Engineer: The surface our minibinder covers is a patchwork of short strands, loops and helix edges on a DUF6876 domain-containing protein from Chroococcidiopsis.

The target sequence is MNDCQTTELTRELLAQFRGTTLFYPHPSQHFLCTEGVCYLVEKSSAQWLLDAIASYQPFLRKDPYLRHCQHWQLTVDIDRSAKLMCAKGFINAAVVEKIERTDFPLSELELYLVDGILQLSTEYCCT

The starting binder is QPPFTREDLEEYAELFIEVLKANGVDPSSDKFYDNFSEYLIRFIYQVRIGKEDADEVVKKMIAAQ

This is the structural model for those sequences.
Amino acid sequence: MNDCQTTELTRELLAQFRGTTLFYPHPSQHFLCTEGVCYLVEKSSAQWLLDAIASYQPFLRKDPYLRHCQHWQLTVDIDRSAKLMCAKGFINAAVVEKIERTDFPLSELELYLVDGILQLSTEYCCT
Amino acid sequence: QPPFTREDLEEYAELFIEVLKANGVDPSSDKFYDNFSEYLIRFIYQVRIGKEDADEVVKKMIAAQ
Repeated sequence: MNDCQTTELTRELLAQFRGTTLFYPHPSQHFLCTEGVCYLVEKSSAQWLLDAIASYQPFLRKDPYLRHCQHWQLTVDIDRSAKLMCAKGFINAAVVEKIERTDFPLSELELYLVDGILQLSTEYCCT
Repeated sequence: QPPFTREDLEEYAELFIEVLKANGVDPSSDKFYDNFSEYLIRFIYQVRIGKEDADEVVKKMIAAQ
């Protein structure tokens, strides 16, 4: 689409990823990543985000629901501090990690880890 | 390392189930069923990328139970 035009990550570029036929393993062995997640990591230098998500997996898998479906959210405040959260229901969080500083280019990012596949919110089909 | 296709994932899932059965494990048991995706991902990584023997990977998984 516009890959040769810019190196900057935008929500519009991420929205182009609607599903994938290719999956890439994460070194932690906890999940596979979609093409969209790999694009995200490359464009935003966000390997740390995947590594952080991976670090919580032994803990999160103790919950019967979270072992199958996790909703992750990264929010970045104006002062460049950030918060990484994994939802537990619609009003609670199983993980809340404060990040002192990040240069992540978006103010908000949602990821879903579903049956071992980490994917963008636009790749997740919730019907 | 090359990516996996959907067909690759299906093939590895079938192989994992076959090797589990060969080692006396019922793939539908609560322990493996409830954690199937986790074990499958680890199996794929260790067999395809780590080039480990599928039977040995499964035996290690069973022993860790």

How do they meet?

Analyst: All structures and outcomes here are computed, and none is measured. The binder's opening loop and first helix lie against target Thr21 to Pro25 and Leu32. Its second helix reaches target Pro25, Pro27, Gln29, Phe31, Leu32, Arg61 and Asp115, while the preceding loop meets target Arg67 and His68.

Engineer: Taking the starting design as the current lead, what happens with F4P and S37R?

Analyst: This mutant is predicted to bind more weakly and has no reliable pose. Binder Phe4 normally rests against target Pro25 and Leu32 and shares a backbone hydrogen bond with target Phe23. Proline lacks both the aromatic ring and the amide hydrogen, and arginine may crowd the spot where binder Ser37 meets target Asp115. Either could be responsible.

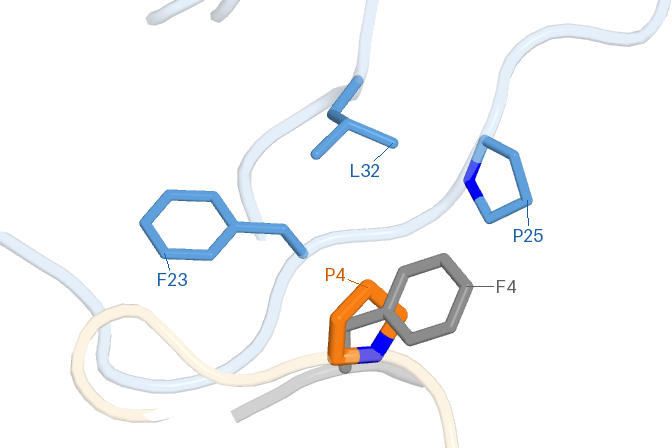
F4P near target Phe23, Pro25 and Leu32, with the old side chain gray, the new one orange and target residues blue. Throughout, dashed lines are the polar contacts of just the one model drawn; the text follows the consensus of the predictions, so the two can differ.

Engineer: What about D34N with Q46L?

Analyst: It comes out about level in the prediction. Binder Asn34 keeps the hydrogen bond involving backbone with target His68 but gives up the salt bridge to target Arg67. Binder Leu46 only grazes target Gln29, where glutamine hydrogen-bonded, and binder Phe4 slips off target Leu32. Those lost contacts seem dispensable here.

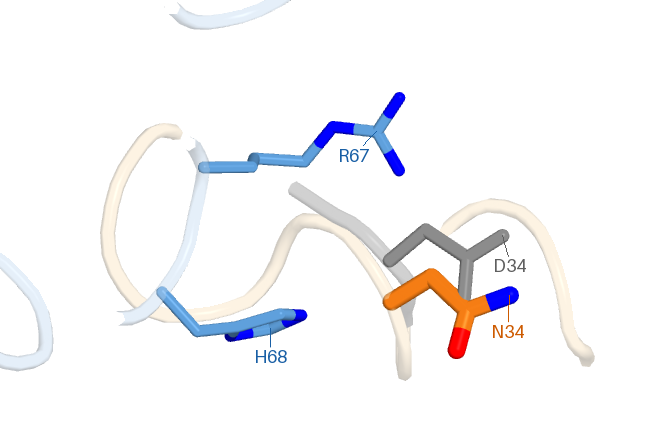
D34N beside target Arg67 and His68.

Engineer: And E38K with I41F, both in the second helix?

Analyst: The pair underperforms in silico, leaving the binder's placement uncertain. Binder Glu38 forms a salt bridge with target Arg61, which lysine would probably repel. Binder Ile41 sits against target Phe31 and Leu32, where an aromatic ring may not fit. The effects cannot be separated.

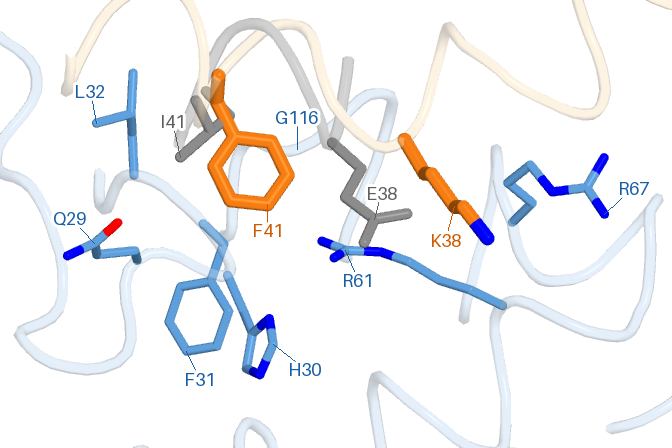
I41F and E38K with target Phe31, Leu32 and Arg61.

Engineer: Suppose I41F comes with F4A and Q46H.

Analyst: That is predicted to impair binding, and no dependable complex emerges. The binder loses a ring beside target Pro25, gains one beside target Phe31 and changes its hydrogen-bonding partner for target Gln29, so the cause is unclear.

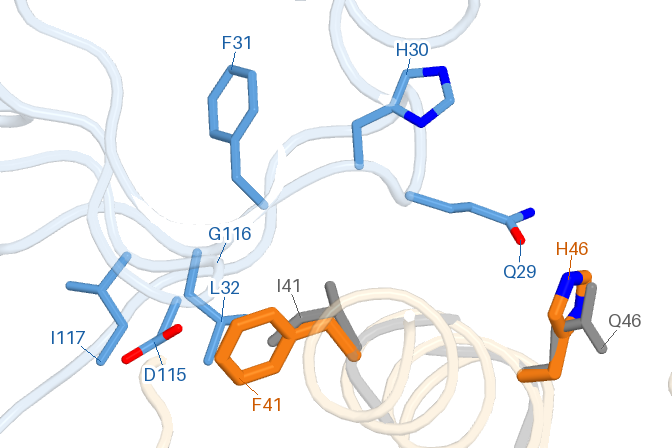
I41F and Q46H overlaid on the earlier pose, near target Gln29, Phe31 and Leu32.

Engineer: What does F4A do alone?

Analyst: It too comes out behind in the prediction, without a settled pose. Alanine can still make the backbone hydrogen bond to target Phe23, so the likely loss is the ring's hydrophobic contact with target Pro25 and Leu32.

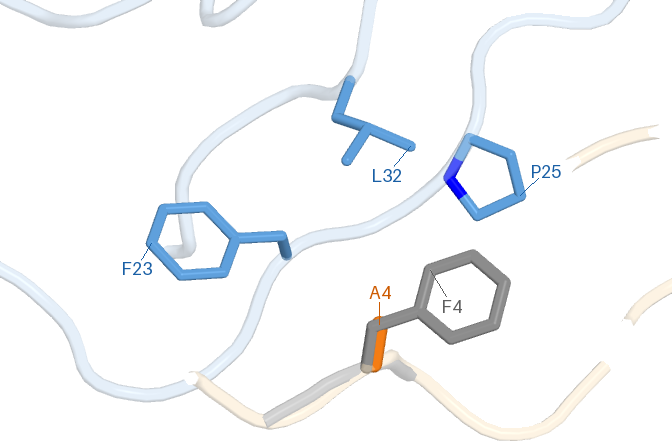
F4A facing target Phe23, Pro25 and Leu32.

Engineer: How about L9A, N35D and E38D?

Analyst: Weaker binding is predicted, with no trustworthy arrangement of the chains. Binder Leu9 covers target Phe23 and Leu32, which alanine would struggle to reach. Aspartate at binder position 38 keeps the charge but shortens the reach toward target Arg61, while binder Asn35 only brushes target Arg67 to begin with. No single edit can be blamed.

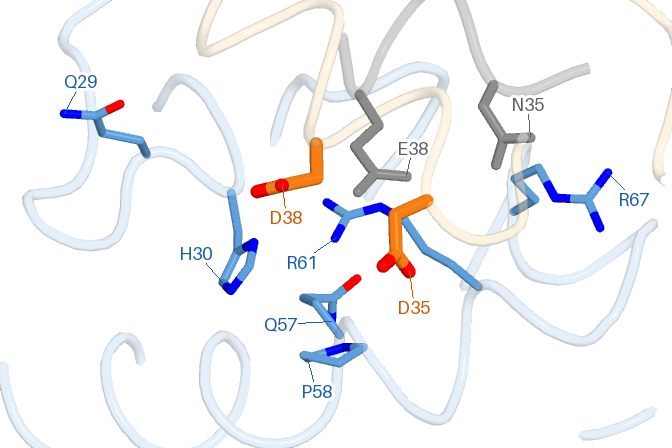
E38D and N35D near target Arg61 and Arg67.

Engineer: And L9K by itself?

Analyst: The mutant underperforms in silico and cannot be placed with confidence. Lysine brings a charge to where leucine lies against target Phe23 and Leu32. Burying it is probably costly, suggesting that this first-helix position needs a nonpolar side chain.

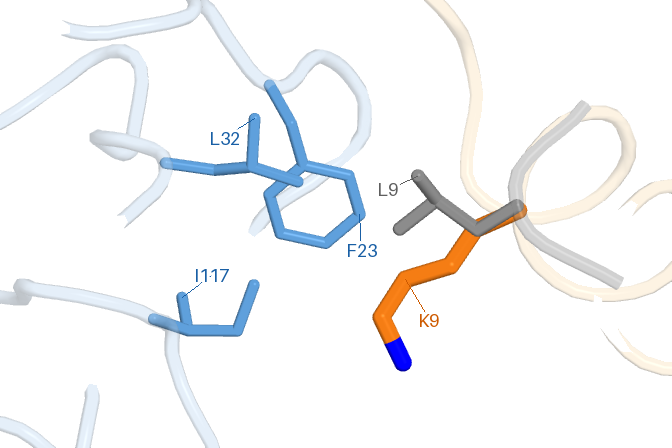
L9K beside target Phe23, Leu32 and Ile117.

Engineer: What comes of P3E with I41L?

Analyst: Predicted binding is essentially unchanged, so the current lead stays. Binder Glu3 contacts target Leu22 and Tyr24 as proline does. Binder Leu41 keeps target Phe31 and Leu32 and adds His30. Elsewhere, binder Phe4 gains side contact with target Phe23 and binder Tyr45 hydrogen-bonds to the backbone of target His26, while binder Gln46 loses its bond to target Gln29. Both swaps appear tolerated.

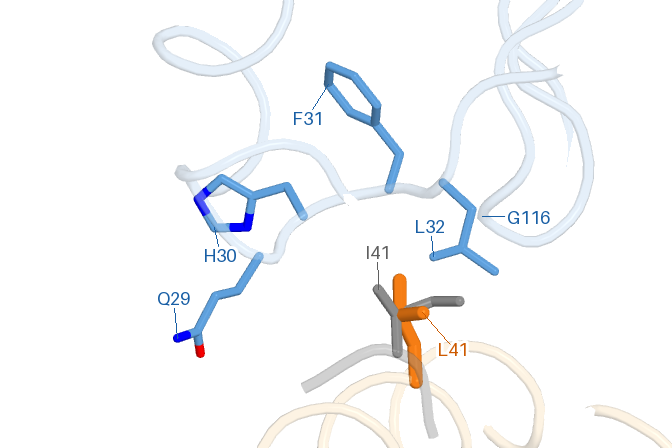
I41L against target His30, Phe31 and Leu32.

Engineer: What about T5L, in the opening loop?

Analyst: It is predicted to impair binding, and the pose becomes doubtful. Binder Thr5 only skims target Thr21, Leu22 and Phe23, so contacts explain little. Small hydroxyl side chains often cap the start of a helix, and leucine may forfeit that support.

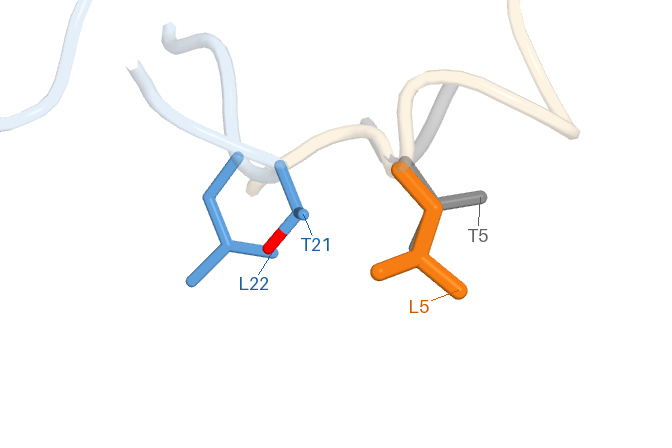
T5L next to target Thr21 and Leu22.

Engineer: Now R6K, N35D and I41E together?

Analyst: They come out behind in the prediction, with no convincing complex. Binder Arg6 bonds to target Thr21 through backbone atoms, which lysine shares, and binder Asn35 is peripheral. A carboxylate at binder position 41, against target Phe31 and Leu32, is a plausible culprit, though it is not isolated.

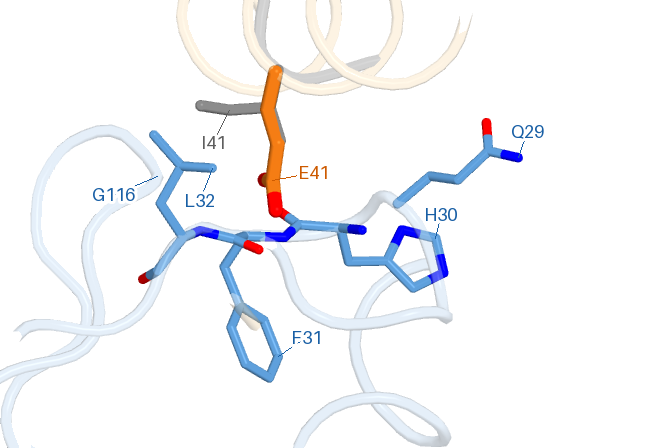
I41E overlaid on the earlier pose, near target Phe31 and Leu32.

Engineer: What does A13R do in the first helix?

Analyst: It outperforms the current lead in silico and takes its place. Neither alanine nor arginine keeps steady contact with the target, so the effect is presumably indirect. Binder Arg6 gains a hydrogen bond to the backbone of target Thr20, binder Ser37 gains one to target Asp115, and binder Asn35 settles against target Arg67. Meanwhile binder Ile41 leaves target Phe31, and binder Gln46 loses its bond to target Gln29.

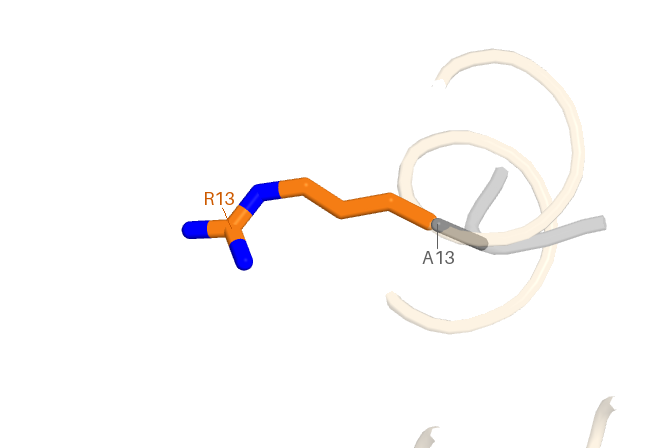
A13R, with no target residue close enough to be drawn.

Engineer: With Arg13 in the binder, what about T5S and I41A?

Analyst: This mutant is predicted to bind far more tightly and becomes the current lead. Binder Ser5 keeps threonine's hydroxyl and its light touch on the target. Binder Ala41 contacts target Phe31, whereas Ile41 in the previous lead meets target Leu32 and Gly116. Binder Glu38 now lies against target His30 and hydrogen-bonds to it, and binder Ser37 switches to the backbone of target Asp115, although the recent Thr20 and Arg67 contacts on the target go. A smaller side chain may let the second helix sit closer, but the credit belongs to the pair.

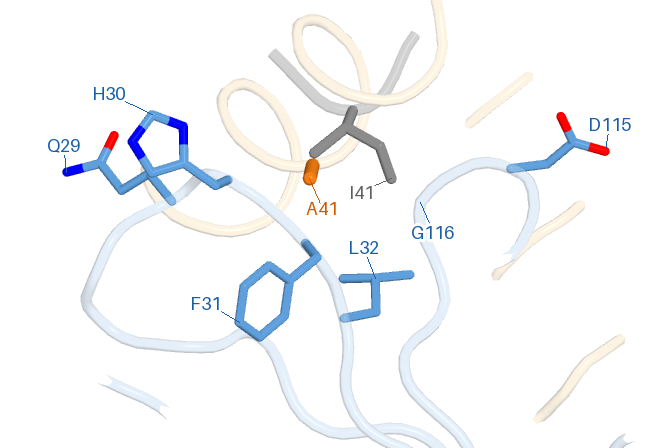
I41A near target His30, Phe31, Leu32 and Gly116.

Engineer: From there, how do F4V, K21R and F32I fare?

Analyst: The mutant underperforms in silico. Binder Val4 keeps the backbone bond and its contact with target Pro25 and Leu32, but no longer lies against target Phe23 and Tyr24. Binder Leu9 loses target Leu32 and binder Ser37 its bond to target Asp115, though binder Arg6 regains target Thr20. The smaller side chain may explain this, but binder positions 21 and 32, despite lacking steady target contacts, could affect the fold.

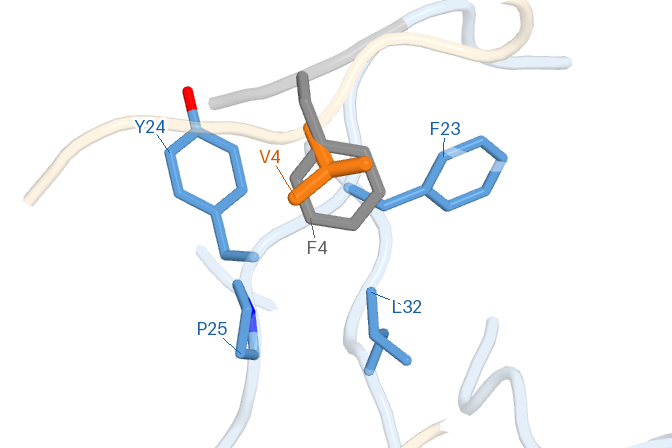
F4V facing target Phe23, Tyr24, Pro25 and Leu32.

Engineer: And D34W with R42Q?

Analyst: It comes out far behind in the prediction. By now binder Asp34 only grazes target Arg67, and tryptophan finds no lasting partner. Binder Gln42 stays against target Gln29, as arginine does, and even adds a backbone hydrogen bond to it. The contacts do not account for so large a drop.

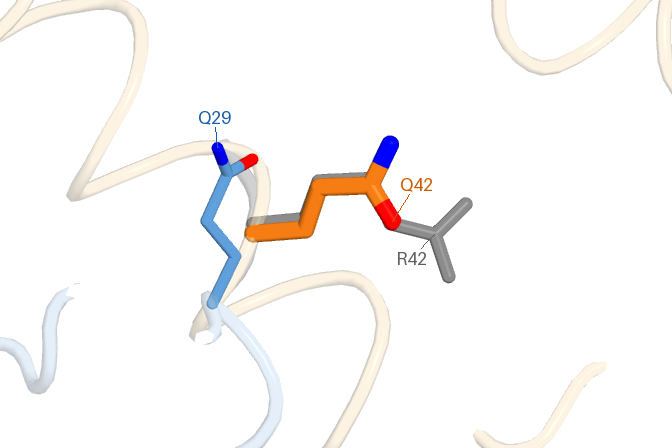
R42Q beside target Gln29.

Engineer: What happens with F4H and S37T?

Analyst: Much weaker binding is predicted, and the pose is unreliable. Histidine is smaller and more polar than phenylalanine, probably a poor match for target Phe23, Tyr24, Pro25 and Leu32. Threonine adds a branch where binder Ser37 bonds to the backbone of target Asp115. Both could contribute.

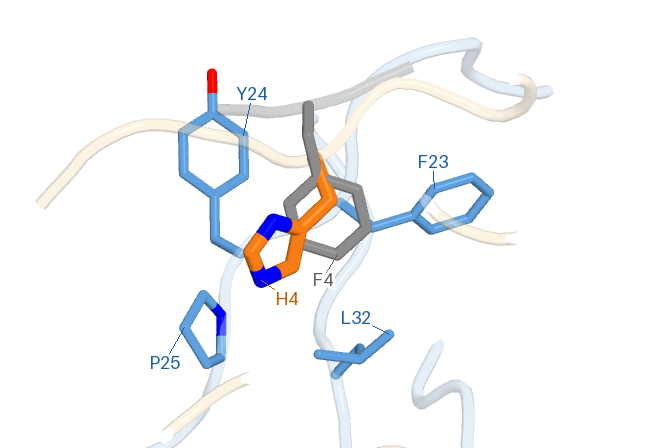
F4H among target Phe23, Tyr24, Pro25 and Leu32.

Engineer: What about K59R, in the third helix?

Analyst: It performs about the same in silico, and the current lead stays. The charge is preserved, and neither side chain holds any contact with the target.

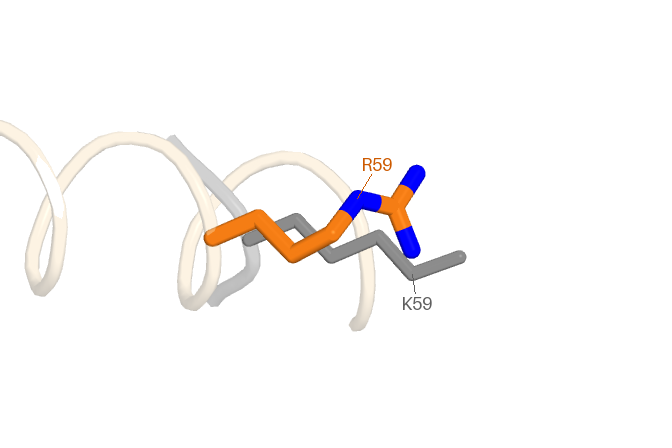
K59R, with no target residue near enough to show.

Engineer: And I44L, in the second helix?

Analyst: That edit is predicted to impair binding severely, leaving no credible pose. Binder Ile44 rests against target Leu32. Leucine has the same size and similar hydrophobicity but branches farther from the backbone, so shape probably matters, either against the target or within the binder.

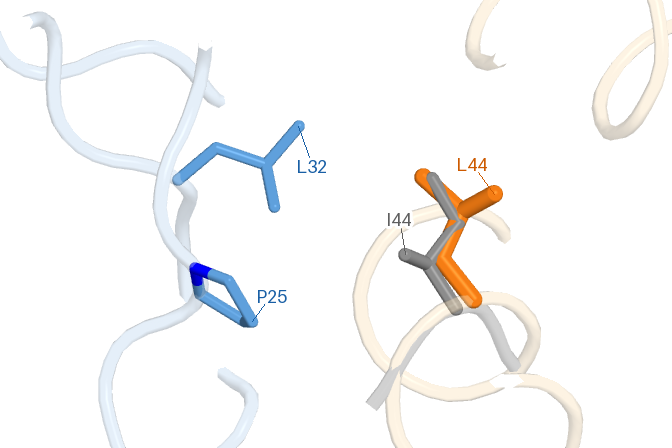
I44L near target Pro25 and Leu32.

Engineer: How do E38M and A41E do?

Analyst: They underperform badly in silico, with the binder's position unresolved. Methionine cannot reproduce the salt bridge from binder Glu38 to target Arg61 and is a poor substitute for its hydrogen bond to target His30. Glutamate at binder position 41 puts bulk and charge beside target Phe31. Either might be enough.

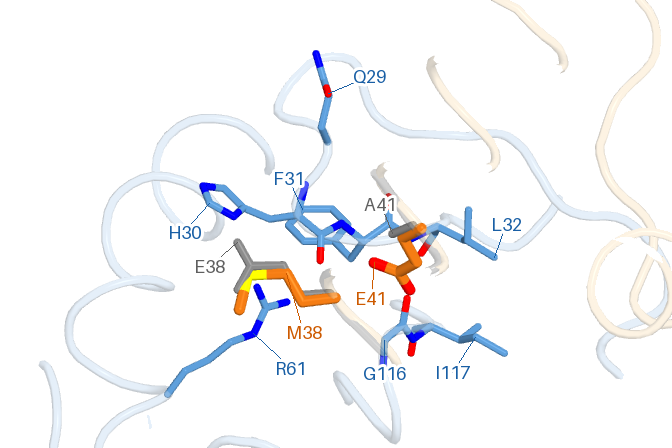
E38M and A41E overlaid on the earlier pose, near target His30, Phe31 and Arg61.

Engineer: What about S37G, I49V and A54P?

Analyst: Together they are predicted to improve binding, and all are kept. Binder Gly37 gives up serine's hydrogen bond and only brushes target Asp115 and Gly116. Binder Val49 keeps isoleucine's contact with target Pro25, and position 54, in the third helix, has no steady target contact either way. Binder Arg6 and Asn35 recover target Thr20 and Arg67, respectively, while binder Leu9 leaves target Leu32 and binder Glu38 retains its salt bridge to target Arg61 with less packing. Extra room may help, but no edit is isolated.

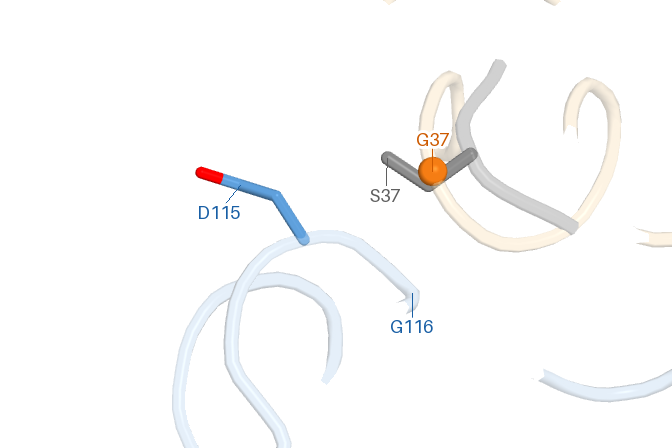
S37G beside target Asp115 and Gly116.

Engineer: Which design is best overall?

Analyst: That last mutant, carrying T5S, A13R, S37G, I41A, I49V and A54P. It is predicted to bind far more tightly than the start, with a confidently modelled interface.

Its sequence is QPPFSREDLEEYRELFIEVLKANGVDPSSDKFYDNFGEYLARFIYQVRVGKEDPDEVVKKMIAAQ

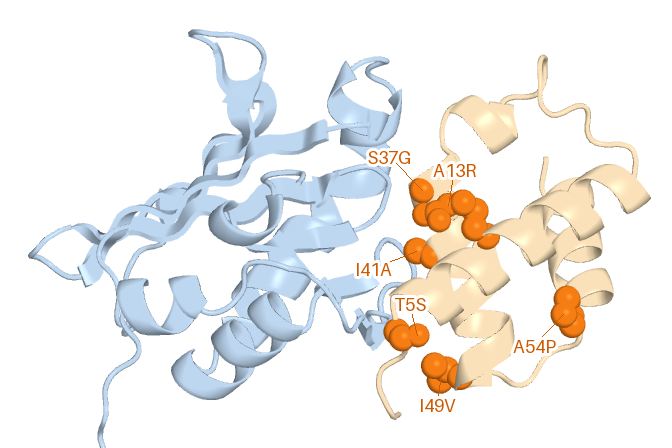
The final complex, with the target pale blue, the binder pale orange and side chains that differ from the start as orange spheres.

Engineer: So what does this target want from a binder?

Analyst: The predictions favor hydrophobic cover over target Phe23, Pro25 and Leu32, supplied by phenylalanine at binder position 4, leucine at 9 and isoleucine at 44. Single edits at each come out behind. Binder Tyr45 and Val49 extend that cover around target Pro25, backbone bonds from binder positions 4 and 6 align the opening segment, and binder Glu38 suits target His30 and Arg61.

They also favor arginine at binder position 13, apparently indirectly, and, on evidence from combined edits, a small hydroxyl at 5, glycine at 37 and alanine at 41. They argue against shrinking binder Phe4, charging position 9, or placing leucine at 5 or 44. Less certainly, they discourage replacing binder Glu38, enlarging position 37, or putting an aromatic or acidic side chain at 41.